# Substitutions in a nanobody against a Nostoc linckia protein

Our target was the surface-adhesin protein E-like domain-containing protein from Nostoc linckia, or possibly one domain of it: MSVIAWSFFSFSAWGQRPQENRFLEVANGQNGDRVYVQLDSIKKRNRYGENKVYFSQITLYGQMQLNKSIKSSSSYTADCNNQTLTLHRYATYDASNKLLFNVYYGTPSTPNPPTQKVATDTVGYASWQYVCKQSNEGRR

The starting binder was a nanobody with this sequence: QVQLQESGGGLVQPGGSLRLSCAASGTMSNLIMMGWYRQAPGKERELVASIDLNGKAYYAESVEGRFTISRDNVKNTLYLQMNSLKPEDTAMYYCRDTLLSSWGQGTQVTVSS

In silico complex, binder last:
Amino acid sequence: MSVIAWSFFSFSAWGQRPQENRFLEVANGQNGDRVYVQLDSIKKRNRYGENKVYFSQITLYGQMQLNKSIKSSSSYTADCNNQTLTLHRYATYDASNKLLFNVYYGTPSTPNPPTQKVATDTVGYASWQYVCKQSNEGRR
Amino acid sequence: QVQLQESGGGLVQPGGSLRLSCAASGTMSNLIMMGWYRQAPGKERELVASIDLNGKAYYAESVEGRFTISRDNVKNTLYLQMNSLKPEDTAMYYCRDTLLSSWGQGTQVTVSS
């Protein structure tokens, strides 16, 4: 019930909502965060028994972060067989769209992208579920 | 996969100190932004301190100058040193990183005269 109630009040606390024809809201986090998958970014990889989906997402924070960030942009690979998300890139922005923090994985300074198992109560679960259902339904 | 476990809470008098620990079960050096949150009964959780993977720390105004966040990527531990504690610091304290979406049980801090 609480997730549905927050979805009915799905106005961004800190910023302009992404355009609905390019972004899909998939989750409402515990702190009022709003999570959007960028639909144009979804790339499917179905080779050698793999079922992987690359995608980007935007998170609008329900609370301004202590470094003044109000939103983040991130890129993931979803492993639909193993129920994981691997983070490739993460960036945060203030209300004026100024980049405040940014990391790319797979570089000498940050060589090992974090991979996490998705569970039903994680922020990544909704994004993973959406892109992996989309991959399965479109696999023909 | 990284899991976080809080410890170090307790009962302390006003003006006292506590050090909270957050043990990670995985590699912490890859975690982007880690933070300490607190929740008093009937209140919303609030972020009180955060530290990025480069070691830069950020604080809520209510705790700046009294609390110090630090991370030790060798020991896989995040710390919150809390000095000059006040009754309004009484809360359940939780640690979190940007990739985790669930909350653990936390560690209770009670400041009572």

Let's begin at the site, with residues numbered sequentially along each chain and not by an antibody scheme. The target's strands presented a largely hydrophobic patch of Leu87, Tyr90, Phe101 and Val103. In the starting model, the binder covered it with Ile32 of CDR1, helped by Asp52 and Leu53 of CDR2 and Thr98 of CDR3. Around the patch, binder Asn30 hydrogen-bonded to target Tyr105 and Asn112, binder Tyr58 lay against the target loop at Leu66 and Asn67, and binder Leu99 met target Pro114 and Gln116.

Every structure and every effect on binding described here came from computation, not from measurement. Each trial altered the best design so far, which I'll call the working design.

Trial 1. I32W underperformed the starting design in silico. Isoleucine had reached target Leu87, Tyr90, Phe101 and Val103, whereas tryptophan kept only the aromatic partners. The larger side chain thus covered less of the patch, which suggests that its rigid rings fitted poorly there.

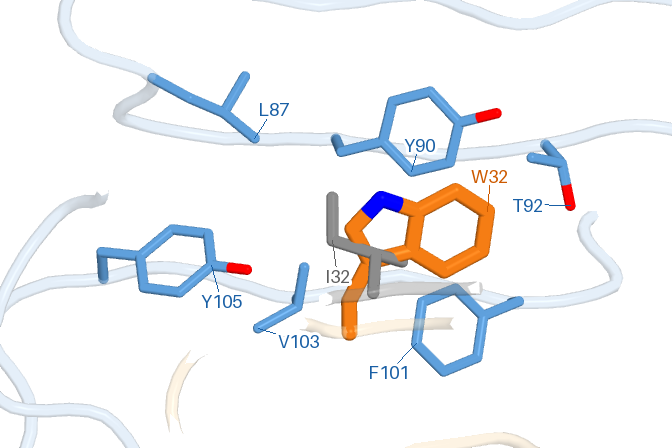
I32W beside target Leu87, Tyr90, Phe101 and Val103, with the old side chain in gray, the new one in orange and target residues in blue. Throughout, dashed lines are the polar contacts of just the one model drawn; a bond that most other predictions lack is treated as absent in the text.

Trial 2. For D52P/L53P/S101T, the predicted effect was strongly negative. Binder Asp52 and Leu53 had rested on the patch around target Phe101, and binder Ser101 on target Thr122, but the variant could not be placed reliably. Consecutive prolines may have distorted CDR2, although there were no trustworthy contacts to confirm it.

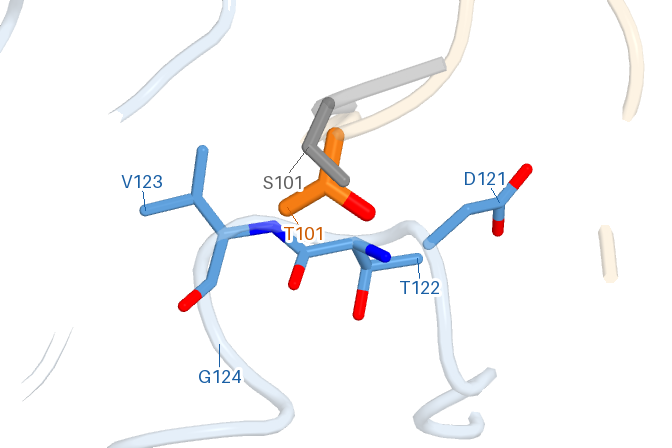
S101T near target Asp121, Thr122 and Val123, with the variant superimposed on the earlier design's pose.

Trial 3. Y58H/S101G had a negative predicted effect. Histidine retained the tyrosine's contacts with target Leu66 and Asn67, while glycine in CDR3 let go of target Thr122. The binder shifted, bringing its Leu99 onto target Tyr90 and its Leu100 onto target Gln116, but these gains apparently did not compensate.

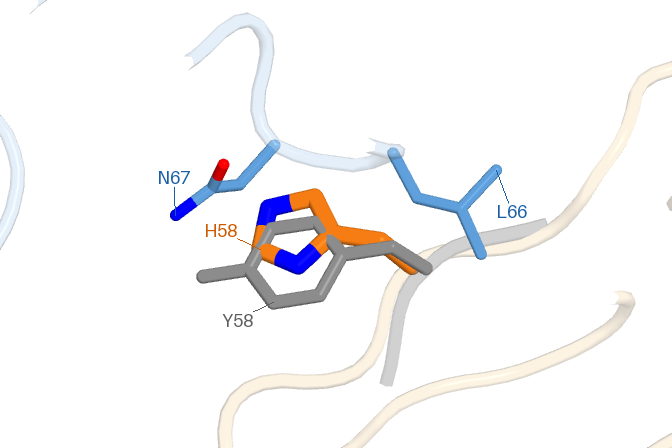
Y58H beside target Leu66 and Asn67.

Trial 4. The single CDR2 substitution D52N underperformed in silico. Aspartate and asparagine both lay against target Phe101, so the contacts did not explain the difference. Since the two are close in shape, the lost negative charge may have mattered.

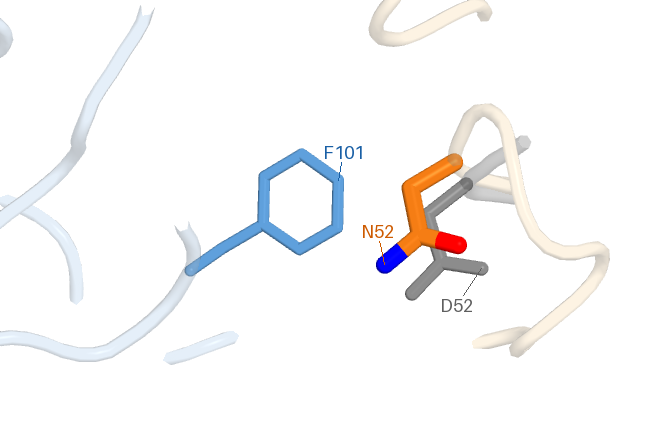
D52N next to target Phe101.

Trial 5. N30S/R96S/T98I underperformed by a wide margin in silico. Beforehand, binder Asn30 had hydrogen-bonded to target Tyr105 and Asn112, binder Arg96 had grazed target Asn31, and binder Thr98 had leaned on target Tyr90. Afterwards no dependable binding arrangement emerged, so the loss could not be traced to any one substitution.

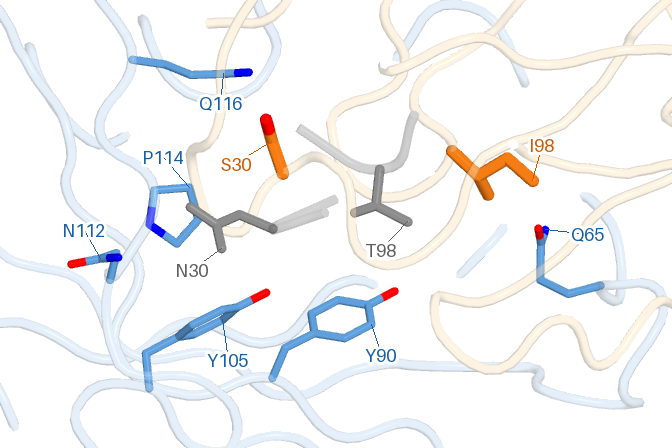
N30S and T98I, overlaid on the earlier design's pose, near target Tyr90, Tyr105 and Asn112.

Trial 6. With L99R/S102F in CDR3, the predicted effect was negative. Leucine had sat against target Pro114 and Gln116, but arginine lay on target Tyr90 instead, and binder Leu53 lost touch with target Phe101. Binder position 102 only skimmed the surface with either side chain, so the new ring probably offered little in return.

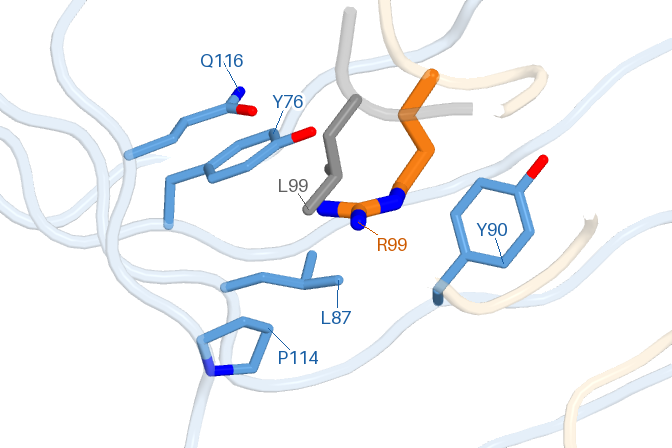
L99R among target Tyr76, Leu87, Tyr90, Pro114 and Gln116.

Trial 7. M33F/L100F outperformed the starting design in silico. Neither original side chain had made much contact. Now binder Phe33 in CDR1 settled against target Tyr90 and Phe101, and binder Phe100 in CDR3 against target Pro114 and Gln116. Flat rings pack well on other aromatics and on proline, so either or both could have helped. The pair was carried forward into the working design.

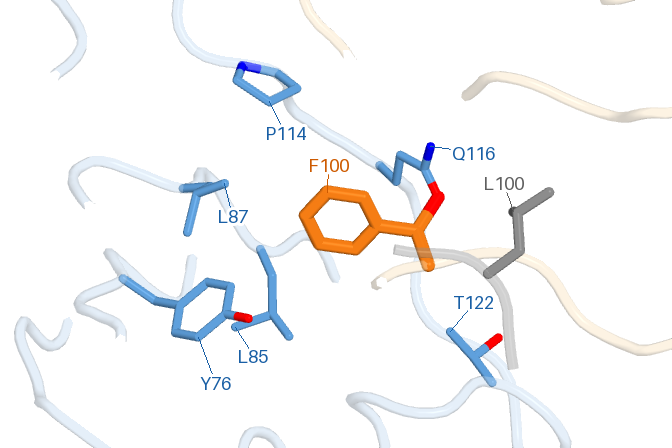
L100F with target Tyr76, Leu85, Leu87, Pro114 and Gln116.

Trial 8. The predicted effect of S101D was strongly positive. In the working design, this CDR3 serine had merely brushed target Gln116. Aspartate nestled against target Gly29 and Val123 and hydrogen-bonded to the backbone of target Gln30. Elsewhere, binder Arg96 formed a salt bridge with target Asp33, and the binder's framework gained a backbone hydrogen bond between its Arg45 and target Gln63, plus packing between its Leu47 and target Gln65. There were costs: the new carboxylate sat near the like charge of target Asp33, binder Asn30 lost its bond to target Tyr105, and binder Phe100 left target Pro114. The new polar contacts presumably outweighed these, and S101D joined the working design.

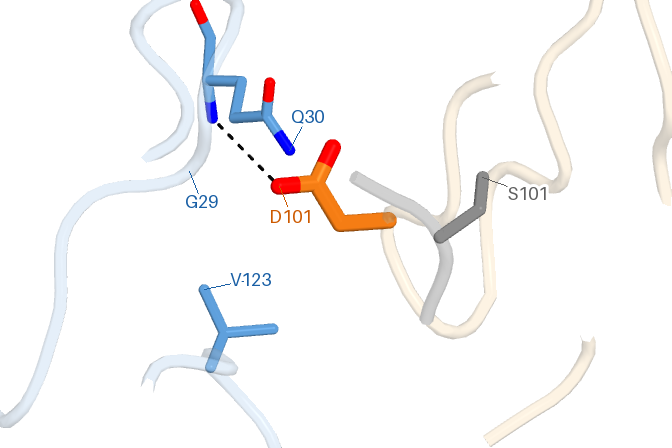
S101D beside target Gly29, Gln30 and Val123, with the old binder superimposed on the new pose.

Trial 9. Y58F/L99V was essentially neutral in silico and was not kept. Phenylalanine stayed on target Leu66 and Asn67, and valine on Tyr90, the target residue that leucine had by then come to occupy. Binder Thr98 lost its contact with target Tyr61. Neither the tyrosine hydroxyl nor the extra length of leucine appeared essential.

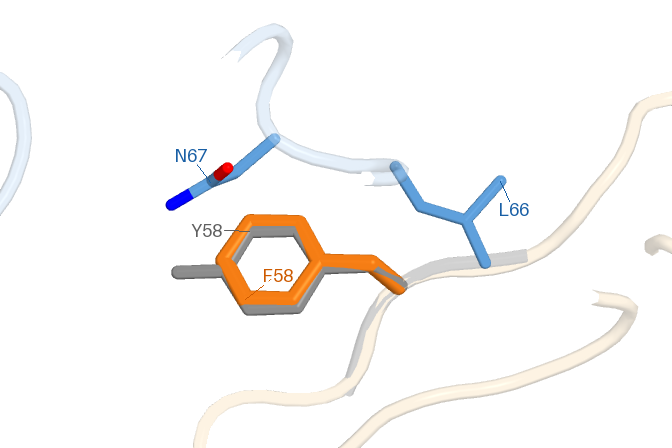
Y58F alongside target Leu66 and Asn67.

Trial 10. F33I/R96I/L99K had a large negative predicted effect. Binder Ile33 held target Tyr90 but no longer reached target Phe101, and binder Ile96 could not form the salt bridge to target Asp33. Binder Lys99 added a hydrogen bond to target Tyr76 and packing against Leu87, yet contacts with target Gly29, Tyr61 and Gln63 disappeared elsewhere. The missing ring and salt bridge were both plausible causes.

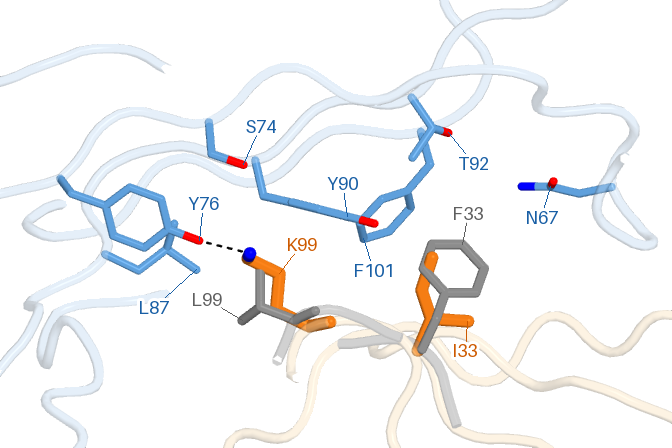
L99K and F33I among target Tyr76, Leu87, Tyr90 and Phe101.

Trial 11. In silico, I32R/F33L/Y59V badly underperformed the working design. Binder Ile32 and Phe33 had each touched target Tyr90 and Phe101. Arginine found no stable partner and leucine kept only Tyr90, while binder position 59 remained peripheral. New hydrogen bonds appeared elsewhere, but binder Asp101 lost its hold on target Gly29 and Gln30. A long, charged side chain was probably a poor match for the hydrophobic patch.

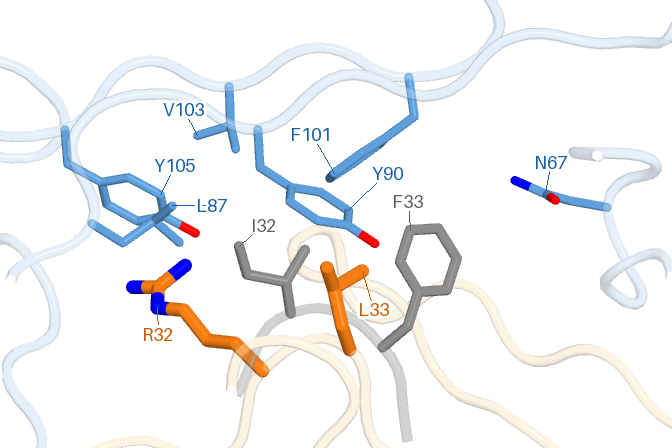
I32R and F33L near target Leu87, Tyr90, Phe101 and Val103.

Trial 12. For I32Y/S50E, the predicted effect was sharply negative. Tyrosine lay on target Tyr105, away from Tyr90 and Phe101 where isoleucine had been, and binder Asp52 also lost target Phe101. In CDR2, where serine had hardly made contact, glutamate packed against the target loop and hydrogen-bonded to its backbone at Leu66 and Asn67. One reading is that extra bonds there could not repay uncovering the patch.

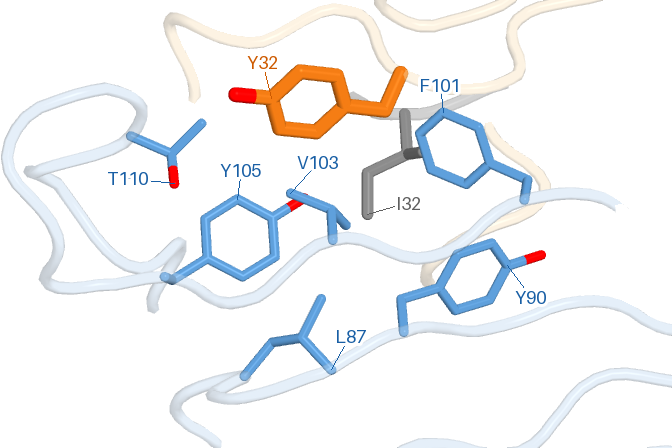
I32Y with target Tyr90, Phe101, Val103 and Tyr105.

Trial 13. I32P/Y58F/L99V outperformed the working design in silico and replaced it. Binder Pro32 and Val99 each kept their predecessors' contacts and added target Leu87, while binder Phe58 stayed on its target loop. Binder Asn30 regained its hydrogen bonds to target Tyr105 and Asn112, and binder Leu31 met target Pro114, though contacts with target Tyr61 and Gly29 lapsed. Because Y58F/L99V had been neutral in trial 9, proline made the difference in this setting. Its compact ring may have fitted the patch while steadying CDR1.

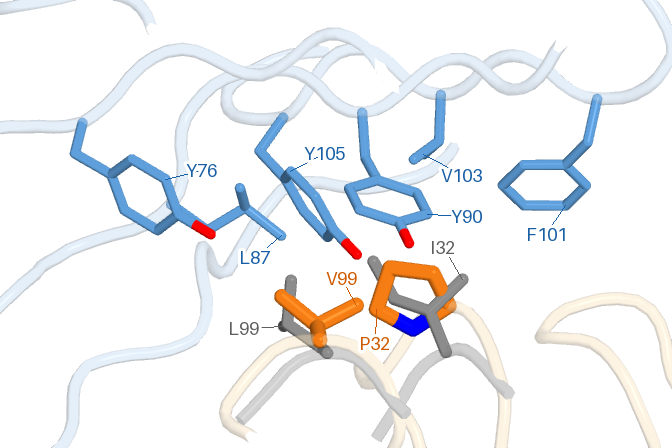
I32P and L99V among target Tyr76, Leu87, Tyr90 and Phe101.

Trial 14. N54L/F58L made no appreciable predicted difference, and the working design stood. Binder Asn54 had only grazed target Phe101, and leucine there found no lasting contact. Binder Leu58 took over the packing against target Leu66 and Asn67.

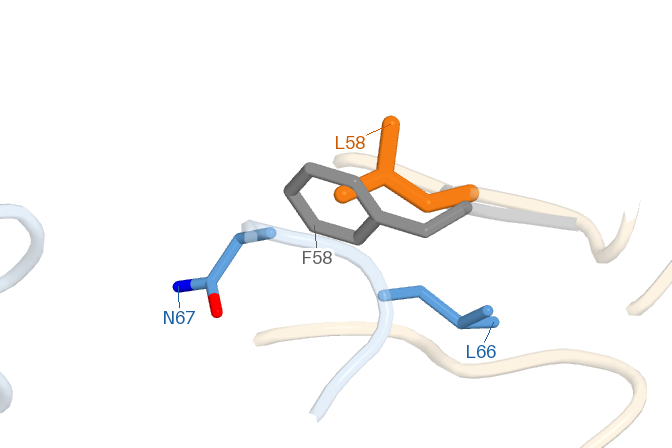
F58L beside target Leu66 and Asn67.

Trial 15. F58L on its own was level with the working design in silico and was not adopted. Leucine met target Leu66 and Asn67 just as phenylalanine had, suggesting that this loop accepted a nonpolar partner with or without a ring.

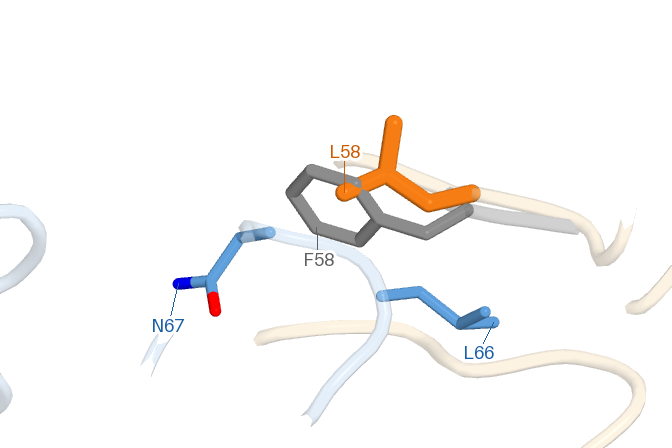
The single substitution F58L with target Leu66 and Asn67.

Trial 16. R96N had a strongly negative predicted effect. The salt bridge to target Asp33 vanished, and the binder adopted a different pose in which asparagine hydrogen-bonded to target Arg47. Unlike trial 10, this isolated the arginine. It probably anchored CDR3, and may also have eased the repulsion between binder Asp101 and target Asp33.

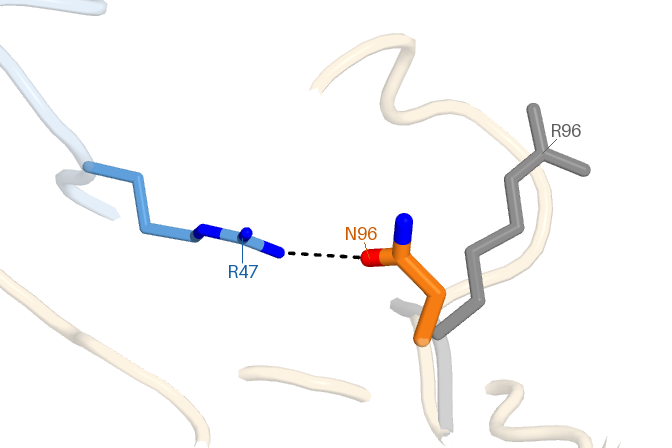
R96N and target Arg47, with the old binder overlaid on the new pose.

Trial 17. P32D/Y59F underperformed severely in silico. Proline had covered target Leu87, Tyr90 and Phe101, whereas binder Tyr59 had scarcely reached target Leu66. The variant gave no reliable pose. Putting a charge against the hydrophobic patch seemed the likelier cause, although the substitutions were not separated.

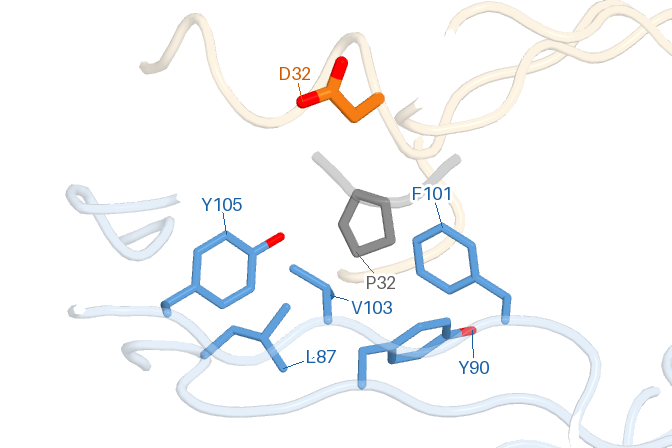
P32D near target Leu87, Tyr90 and Phe101, with the variant placed on the earlier design's pose.

Trial 18. With L31N/P32T/Y59L, the predicted effect was large and negative. Binder Thr32 left the patch for target Pro114, previously the partner of binder Leu31, while binder Asn31 made a backbone hydrogen bond with target Tyr105. Binder position 59 stayed marginal, and binder Asp101 picked up target Val123. CDR1 appeared to have slipped, perhaps because its more polar residues no longer suited the surface.

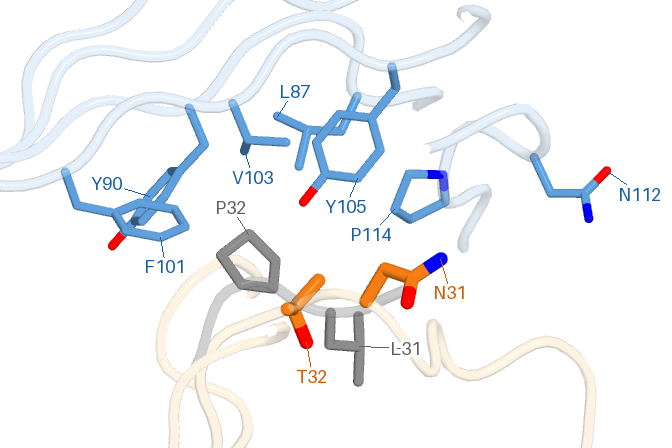
P32T and L31N among target Leu87, Tyr90, Phe101, Tyr105 and Pro114.

The best design overall came from trial 13 and carried I32P/M33F/Y58F/L99V/L100F/S101D. It far outperformed the start in silico, and its interface was predicted with confidence.

Its sequence was: QVQLQESGGGLVQPGGSLRLSCAASGTMSNLPFMGWYRQAPGKERELVASIDLNGKAFYAESVEGRFTISRDNVKNTLYLQMNSLKPEDTAMYYCRDTVFDSWGQGTQVTVSS

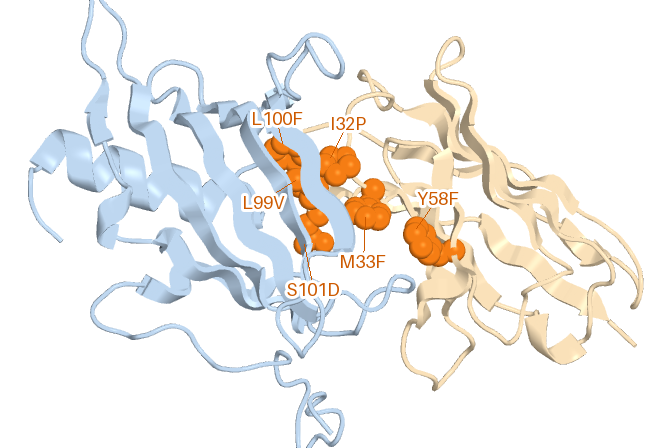
The whole final complex, with the target in pale blue, the binder in pale orange and side chains that differ from the start as orange spheres.

So what did this target want from a binder? Over target Leu87, Tyr90 and Phe101, the predictions favored close nonpolar packing: a compact residue at binder position 32, with proline the best tried, beside phenylalanine at 33 and an aliphatic residue at 99. They also favored binder Phe100 against target Tyr76, Pro114 and Gln116, though its contribution was never separated from that of binder Phe33.

Among polar contacts, the predictions favored binder Arg96 paired with target Asp33, and binder Asp101 bonded to the backbone of target Gln30, each supported by a single substitution. They preferred aspartate to asparagine at binder position 52, and the best design retained Asn30 with its hydrogen bonds. Binder position 58 was more forgiving, accepting tyrosine, phenylalanine or leucine.

The predictions argued against removing binder Arg96 or placing tryptophan at binder position 32. With less certainty, because the substitutions came in groups, they also disfavored polar or charged residues at 32, aliphatic replacements for the ring at 33, and consecutive prolines in CDR2. In these models, extra hydrogen bonds elsewhere did not rescue a design that had loosened its hold on the hydrophobic patch.